Side-chain substitutions in a nanobody against TrmB

The binder covered a surface formed by two helical stretches and neighbouring loops of the sugar-specific transcriptional regulator TrmB from Haloferacales, where leucines lay among polar and charged residues. All structures and changes in binding described here were predicted, not measured.

Target sequence: MQQTVPTIEVPGELNSPAAKLVYLYLTTHDGASITDLQDGLEMKKISLYSILGTLSKRGFVRQDEERYHIAN

Starting nanobody: QVQLQESGGGSVQPGGSLTLSCAASGYTARIVLSGWFRQAPGKENEGVAAIVMKDGSTTYADSVKGRFTISRDNAKDTVYLRMNSLKPEDTAIYYCASWRRNVETDEFYEYWGQGTQVTVSS

Here is the predicted structure of the unmutated complex.
């Protein structure tokens, strides 16, 4: 069921539970690497790269070298 | 598969305290993050607090920092929101939500409780 449910600092256009989860994790862990996210969420790296790519393209996340941050 | 039940809501005067509980049942293994969200009349649902299960890291909305604490009892599959120094603007329906990994399909699911009312008024 699609429901527009805003979460902590999560933009409403994020529809995927996995995307919301990655975003929320980054609200608790600023400067997380792919390995940090994989270990913390038990999410496969290929999925993380796809989600982070989308989040970065939409301006919700930025990458500084190997670390990802919530964009301001 | 995962069912979330909130409890502990009610009415209190400004400055009062309440503790909300969110009991999870069903396939609670692989819950990776839980959070509290609220919806006040006429407003969008907003995040209040979240906790990462693996390391206990937390985040809070600016409006509740210093007043609210999210915590978890691993043995009871229960997440709590301790709310102190309550204000009228904290009046809302409070929902808990959890994110779970499906190890068989590598998909993630989000689950929501039905909500519990918190009313802060004199």
């Amino acid at each position: 069921m699609q429901q527009t449910v805003p979460t902590i600092e999560v933009p409403g256009e994020l529809n995927s539970p996995a995307a919301k989860l990655v975003y929320l994790y980054l609200t608790t862990h600023d400067g997380a690497s792919i390995t940090d996210l994989q270990d913390g969420l038990e999410m496969k790296k290929i999925s993380l790269y796809s989600i982070l790519g989308t989040l970065s393209k939409r301006g919700f996340v930025r990458q500084d070298e190997e670390r990802y941050h919530i964009a301001n | 598969q995962v069912q979330l039940q909130e409890s502990g809501g009610g009415s209190v005067q400004p400055g009062g305290s309440l503790t909300l509980s969110c009991a999870a049942s069903g396939y609670t293994a692989r819950i990776v993050l839980s959070g509290w969200f609220r919806q006040a009349p006429g407003k969008e649902n907003e995040g209040v607090a979240a906790i990462v299960m693996k390391d206990g890291s937390t985040t809070y909305a600016d409006s509740v920092k210093g007043r609210f604490t999210i915590s978890r009892d691993n043995a009871k599959d229960t997440v709590y929101l301790r709310m102190n120094s309550l204000k009228p603007e904290d009046t809302a329906i409070y929902y808990c939500a959890s994110w779970r990994r499906n190890v068989e399909t590598d998909e993630f699911y989000e689950y929501w409780g039905q909500g519990t009312q918190v009313t802060v008024s004199s």

Numbering is sequential along each chain, not by an antibody scheme. Each variant was made from, and compared with, the best design so far. All substitutions were in the binder.

Variant 1. L33F with R101K underperformed in silico. In CDR1, Leu33 had packed against target Leu21 and Leu24, whereas the bulkier phenylalanine reached only Leu21. In CDR3, Lys101 still touched target Glu42 but lost arginine's hydrogen bond to its backbone. Either loss may have outweighed the new hydrogen bonds from binder Asp106.

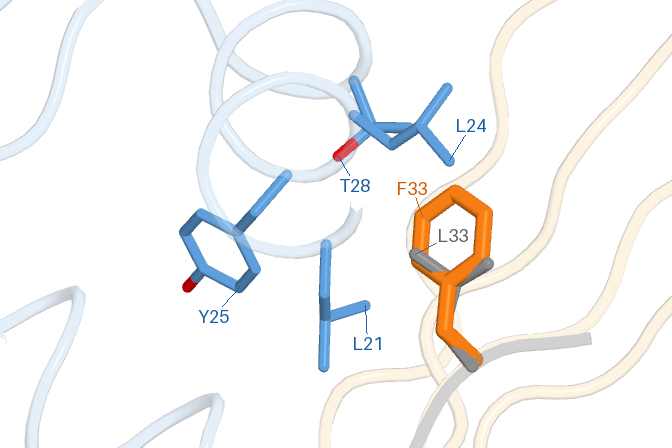
L33F beside target Leu21 and Leu24, with the old side chain gray, the new one orange and target residues blue. These views use one predicted model apiece and draw its polar contacts as dashes; the text goes by what most predictions agree on, which may be fewer bonds.

Variant 2. R30S was predicted to bind more tightly and was carried forward. Arg30 in CDR1 had formed a salt bridge with target Glu42, while serine made no steady contact. Binder Arg101 now formed a salt bridge with that glutamate, so the two arginines may have been competing for it.

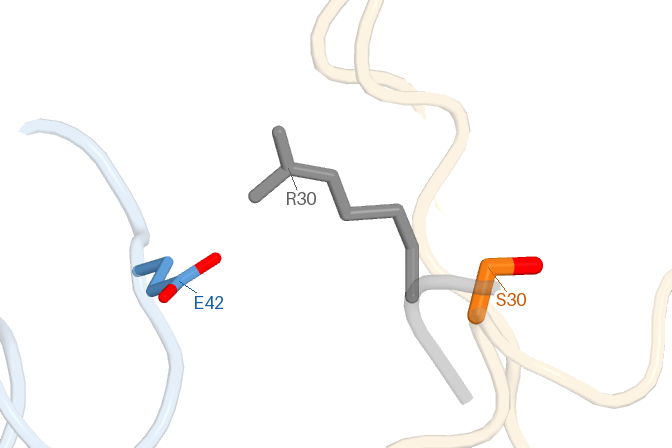
R30S near target Glu42.

Variant 3. A50K, D106I and E110A together ranked far worse, and no reliable complex was predicted. Ala50 in CDR2 had only grazed target Ile8; in CDR3, Asp106 had lain against target Lys44 and Glu110 had paired with target Lys20. Removing acids near lysines or placing a charge beside isoleucine could each have been costly.

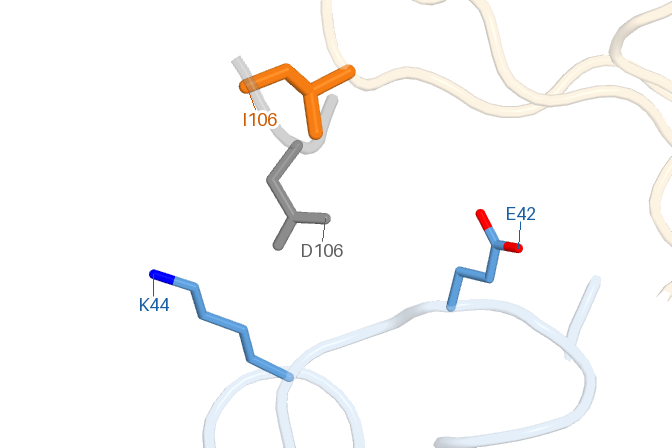
D106I near target Glu42 and Lys44.

Variant 4. With L33V and F108H, the modelled interface deteriorated sharply, leaving the binder's placement uncertain. Leu33 and CDR3 Phe108 had both packed on target Leu21, with Phe108 also covering Ala18 and Met43. Shorter valine and more polar histidine probably suited this hydrophobic patch less well.

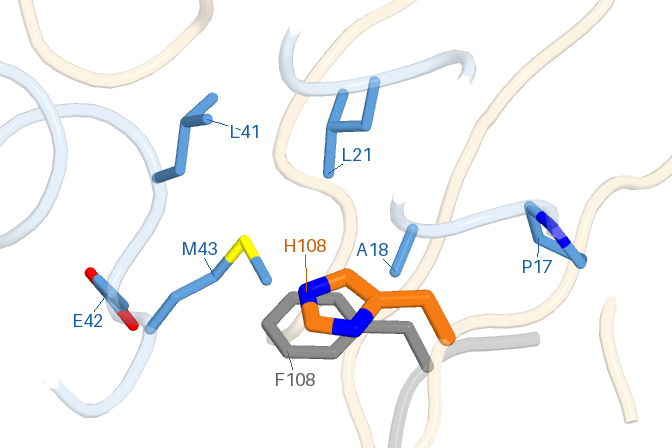
F108H near target Ala18, Leu21 and Met43.

Variant 5. The combination of L33V, K54Y and W99Y greatly underperformed in silico and gave no dependable structure. Lys54 in CDR2 had hydrogen-bonded to the backbone of target Asp39. Trp99 in CDR3 had bonded to the backbone of target Pro17 and packed across Pro17, Lys20, Leu21 and Leu24. Smaller side chains at 33 and 99 may have left the leucines poorly covered.

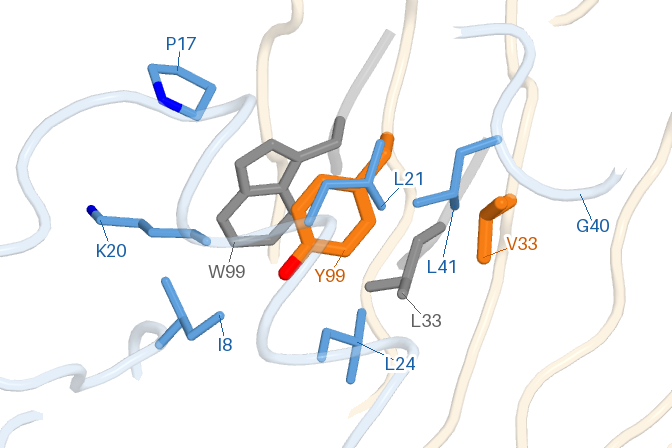
W99Y and L33V near target Pro17, Lys20, Leu21 and Leu24.

Variant 6. V52L, R101Y and E110L were together predicted to bind far more weakly, with no trustworthy binding geometry. Val52 in CDR2 had fitted against target Tyr25, Thr28 and His29. Neither tyrosine nor leucine could reproduce the salt bridges to target Glu42 and Lys20, a plausible but unisolated cause.

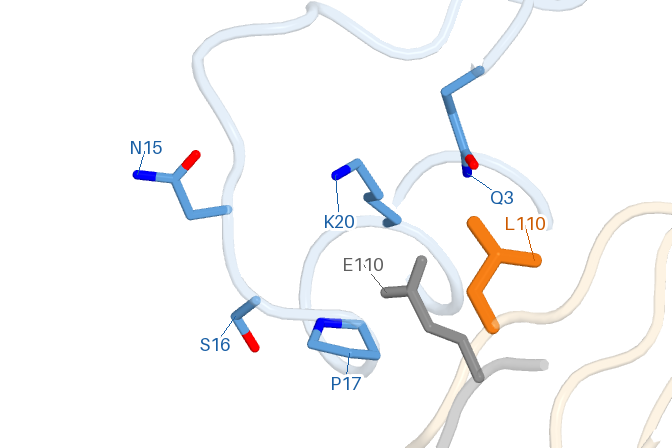
E110L near target Pro17 and Lys20.

Variant 7. R101W alone ranked far worse. Tryptophan packed on target Glu42 and Met43 but gave up arginine's salt bridge and backbone hydrogen bond, and binder Trp99 lost its bond to target Pro17. Although binder Lys54 took up a salt bridge with Glu42, the result suggested that packing could not replace arginine's polar contacts.

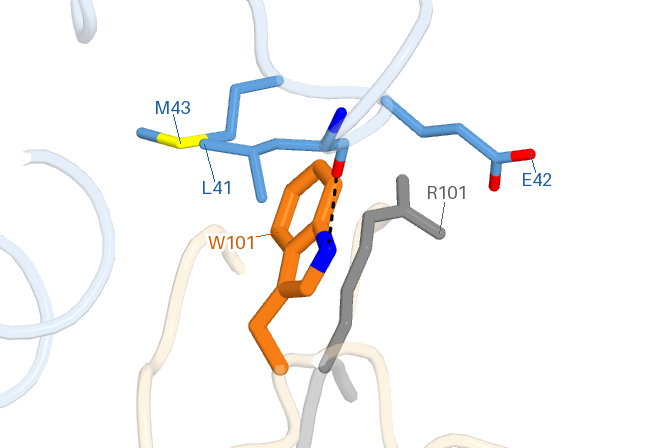
R101W beside target Glu42 and Met43.

Variant 8. The modelled interface improved with N102D and D106Q, and both CDR3 substitutions were retained. Position 102 had no steady target contact before or after, and Gln106 only brushed target Lys44, against which aspartate had packed. The contacts did not explain the gain.

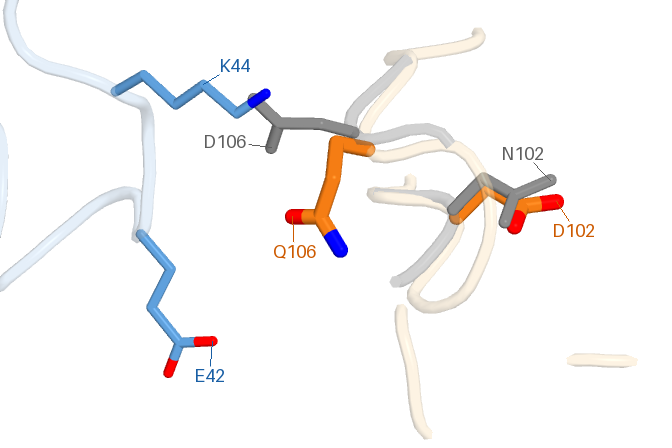
D106Q and N102D near target Glu42 and Lys44.

Variant 9. S57A, T59S and F108Y outperformed the best design so far in silico and were all kept. In CDR2, Ala57 gave up serine's hydrogen bond to target His29, while Ser59 lost contact with target Ile8 but still hydrogen-bonded to Thr27. Tyr108 preserved phenylalanine's packing, added target Pro17 and bonded to the backbone of Leu41 and Glu42. Its hydroxyl offered a plausible explanation, although no variant isolated it.

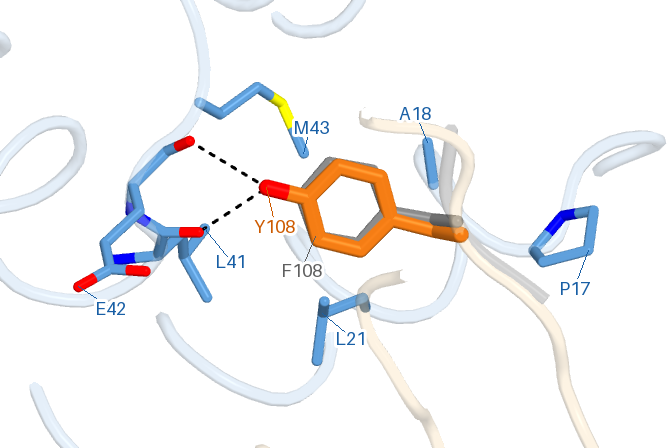
F108Y among target Pro17, Leu21, Leu41, Glu42 and Met43.

Variant 10. A57G was predicted to bind much more weakly. Both residues only skimmed target Thr28 and His29, though binder framework Phe37 lost its packing on target Val10. Local contacts explained little; glycine may have made CDR2 too flexible.

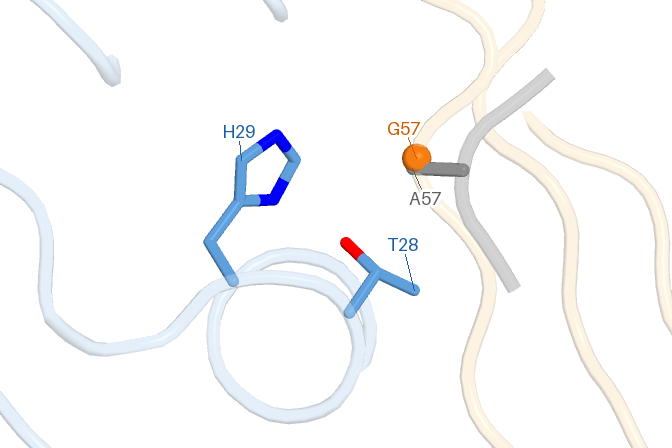
A57G near target Thr28 and His29.

Variant 11. A57G combined with Y108K ranked far worse. Lys108 kept tyrosine's backbone hydrogen bonds and most of its packing but lost target Pro17, and binder Arg101 lost its backbone bond to target Glu42. Because A57G was already damaging alone, the lysine's contribution remained unclear.

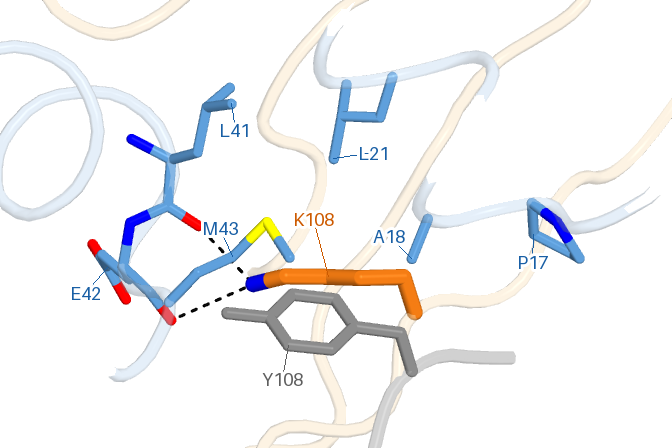
Y108K near target Pro17, Leu21, Leu41 and Glu42.

Variant 12. Under S59R, Y109R and E110D, the modelled interface deteriorated greatly. Arg59 reached target Ile8 and formed a salt bridge with target Asp30, while CDR3 position 109 remained peripheral. The shorter Asp110 kept the salt bridge to target Lys20 but no longer packed against it. Binder Arg101 also lost its packing and backbone bond at target Glu42, which may have outweighed the new charge pair.

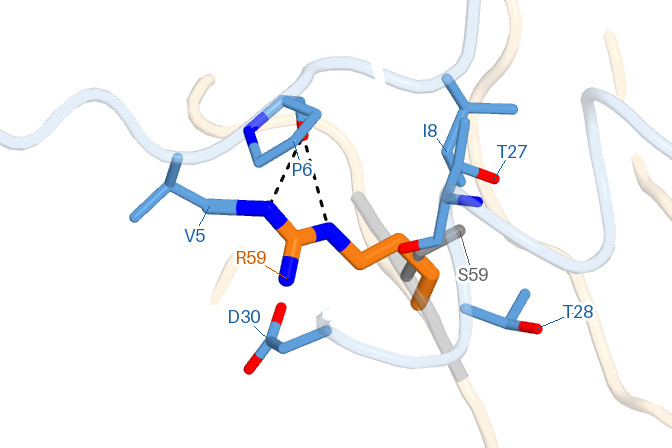
S59R near target Ile8, Thr27, Thr28 and Asp30.

Variant 13. S59T and Q106D, both returns to starting residues, underperformed in silico. Thr59 regained target Ile8, and Asp106 formed a salt bridge with target Lys44. However, binder Phe37 and Tyr108 lost target Val10 and Pro17, respectively, so the restored contacts may have come at the expense of packing elsewhere.

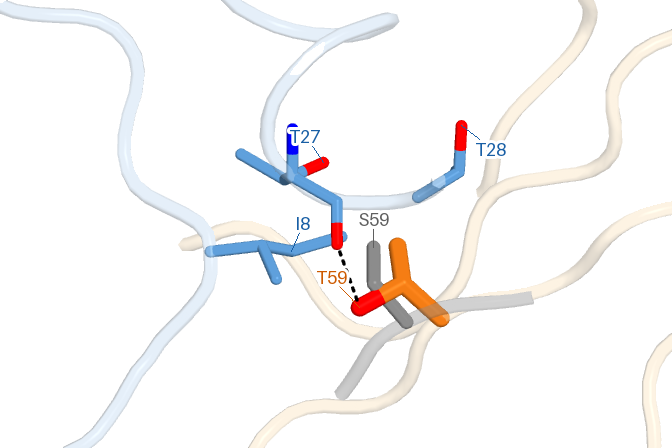
S59T beside target Ile8, Thr27 and Thr28.

Variant 14. K54E with W99Q ranked far worse, and the complex could not be modelled with confidence. Glutamate put a negative charge where lysine had bonded to the backbone of target Asp39, and glutamine lacked the broad ring that had covered target Pro17 and the leucines. Either could have accounted for the decline.

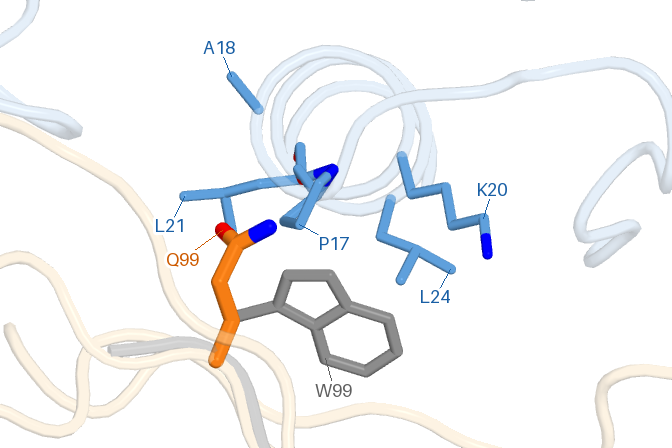
W99Q laid onto the earlier design's pose, near target Pro17, Lys20, Leu21 and Leu24.

Variant 15. A57Q and S59Y were predicted to bind far more weakly. Gln57 packed on target His29, and Tyr59 reached target Thr7 and Ile8, but serine's hydrogen bond to Thr27 and its contact with Thr28 disappeared. Binder Phe37 again lost target Val10, suggesting that the larger side chains disturbed the fit.

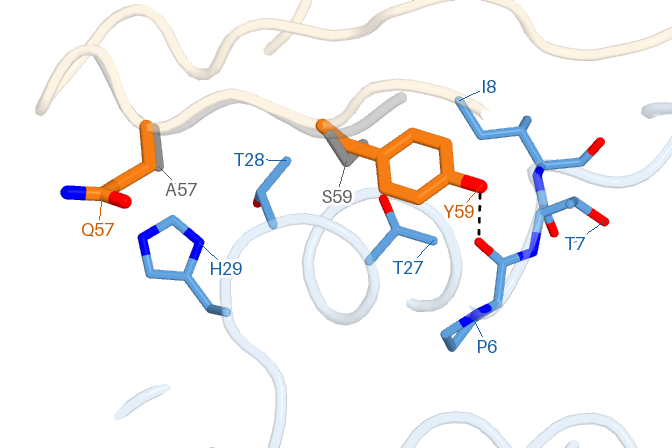
S59Y and A57Q near target Thr7, Ile8, Thr27 and His29.

Variant 16. D55H by itself greatly underperformed in silico. Asp55 in CDR2 had hydrogen-bonded to target His29, whereas histidine merely grazed target Tyr25. Binder Phe37, Val52 and Tyr108 also lost packing contacts, consistent with the aspartate helping to hold the binder in position.

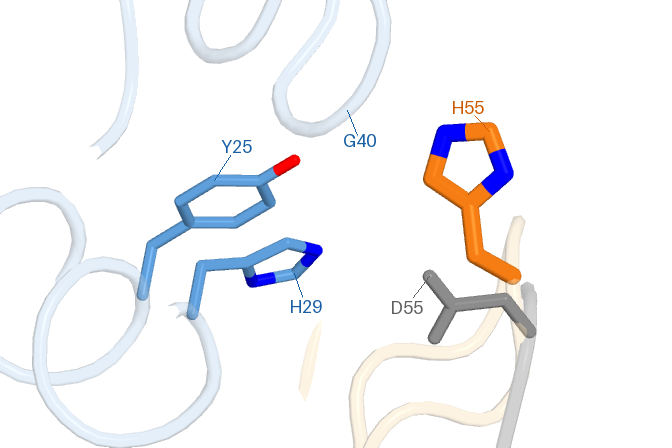
D55H near target Tyr25 and His29.

Variant 17. With S59P and Q106E, the modelled interface deteriorated severely. Pro59, lacking a hydroxyl, lost the bond to target Thr27 and packed on Thr28 and His29, while Glu106 paired with target Lys44. The binder shifted, pulling its Val32 off target Leu21 and its Val52 off Thr28 and His29. Proline may have distorted the end of CDR2.

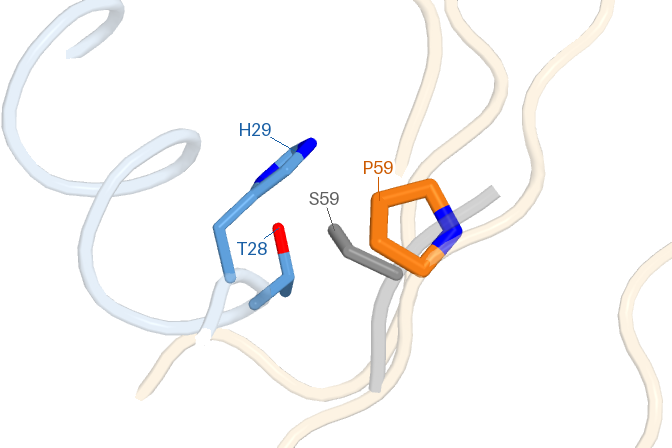
S59P near target Thr28 and His29, with the old binder laid onto the new pose.

The best design overall was variant 9, carrying R30S, S57A, T59S, N102D, D106Q and F108Y. It ranked far better than the starting nanobody, and its interface was predicted with confidence.

Final sequence: QVQLQESGGGSVQPGGSLTLSCAASGYTASIVLSGWFRQAPGKENEGVAAIVMKDGATSYADSVKGRFTISRDNAKDTVYLRMNSLKPEDTAIYYCASWRRDVETQEYYEYWGQGTQVTVSS

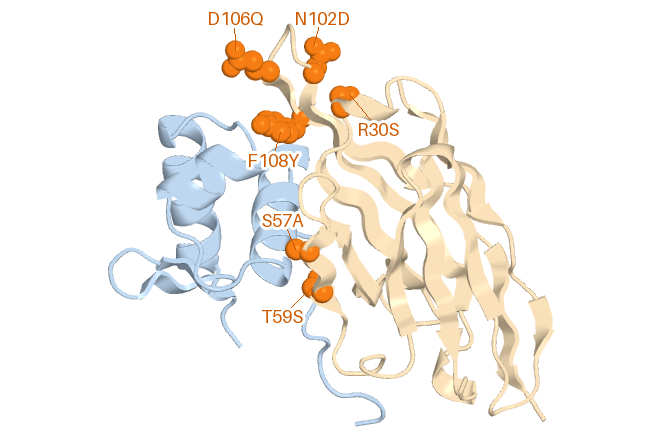
The final complex, with the target pale blue, the binder pale orange and side chains that differ from the start as orange spheres.

The predictions favored hydrophobic coverage of the target surface around Pro17, Leu21 and Leu24, supplied by binder Val32, Leu33, Phe37, Trp99 and Tyr108, with the tyrosine also bonding to the target backbone. Around this patch they favored binder Arg101 at target Glu42, Asp55 at His29, Glu110 at Lys20 and Lys54 at the Asp39 backbone. Near target Thr27 to His29, the compact binder residues Val52, Ala57 and Ser59 were preferred.

Single substitutions argued most directly against tryptophan at binder position 101, histidine at 55, glycine at 57 and arginine at 30; the other preferences rested on contacts and combined changes. Bulky residues or proline at 59 appeared only in poorer variants, and added salt bridges to target Asp30 or Lys44 did not make up for losses elsewhere.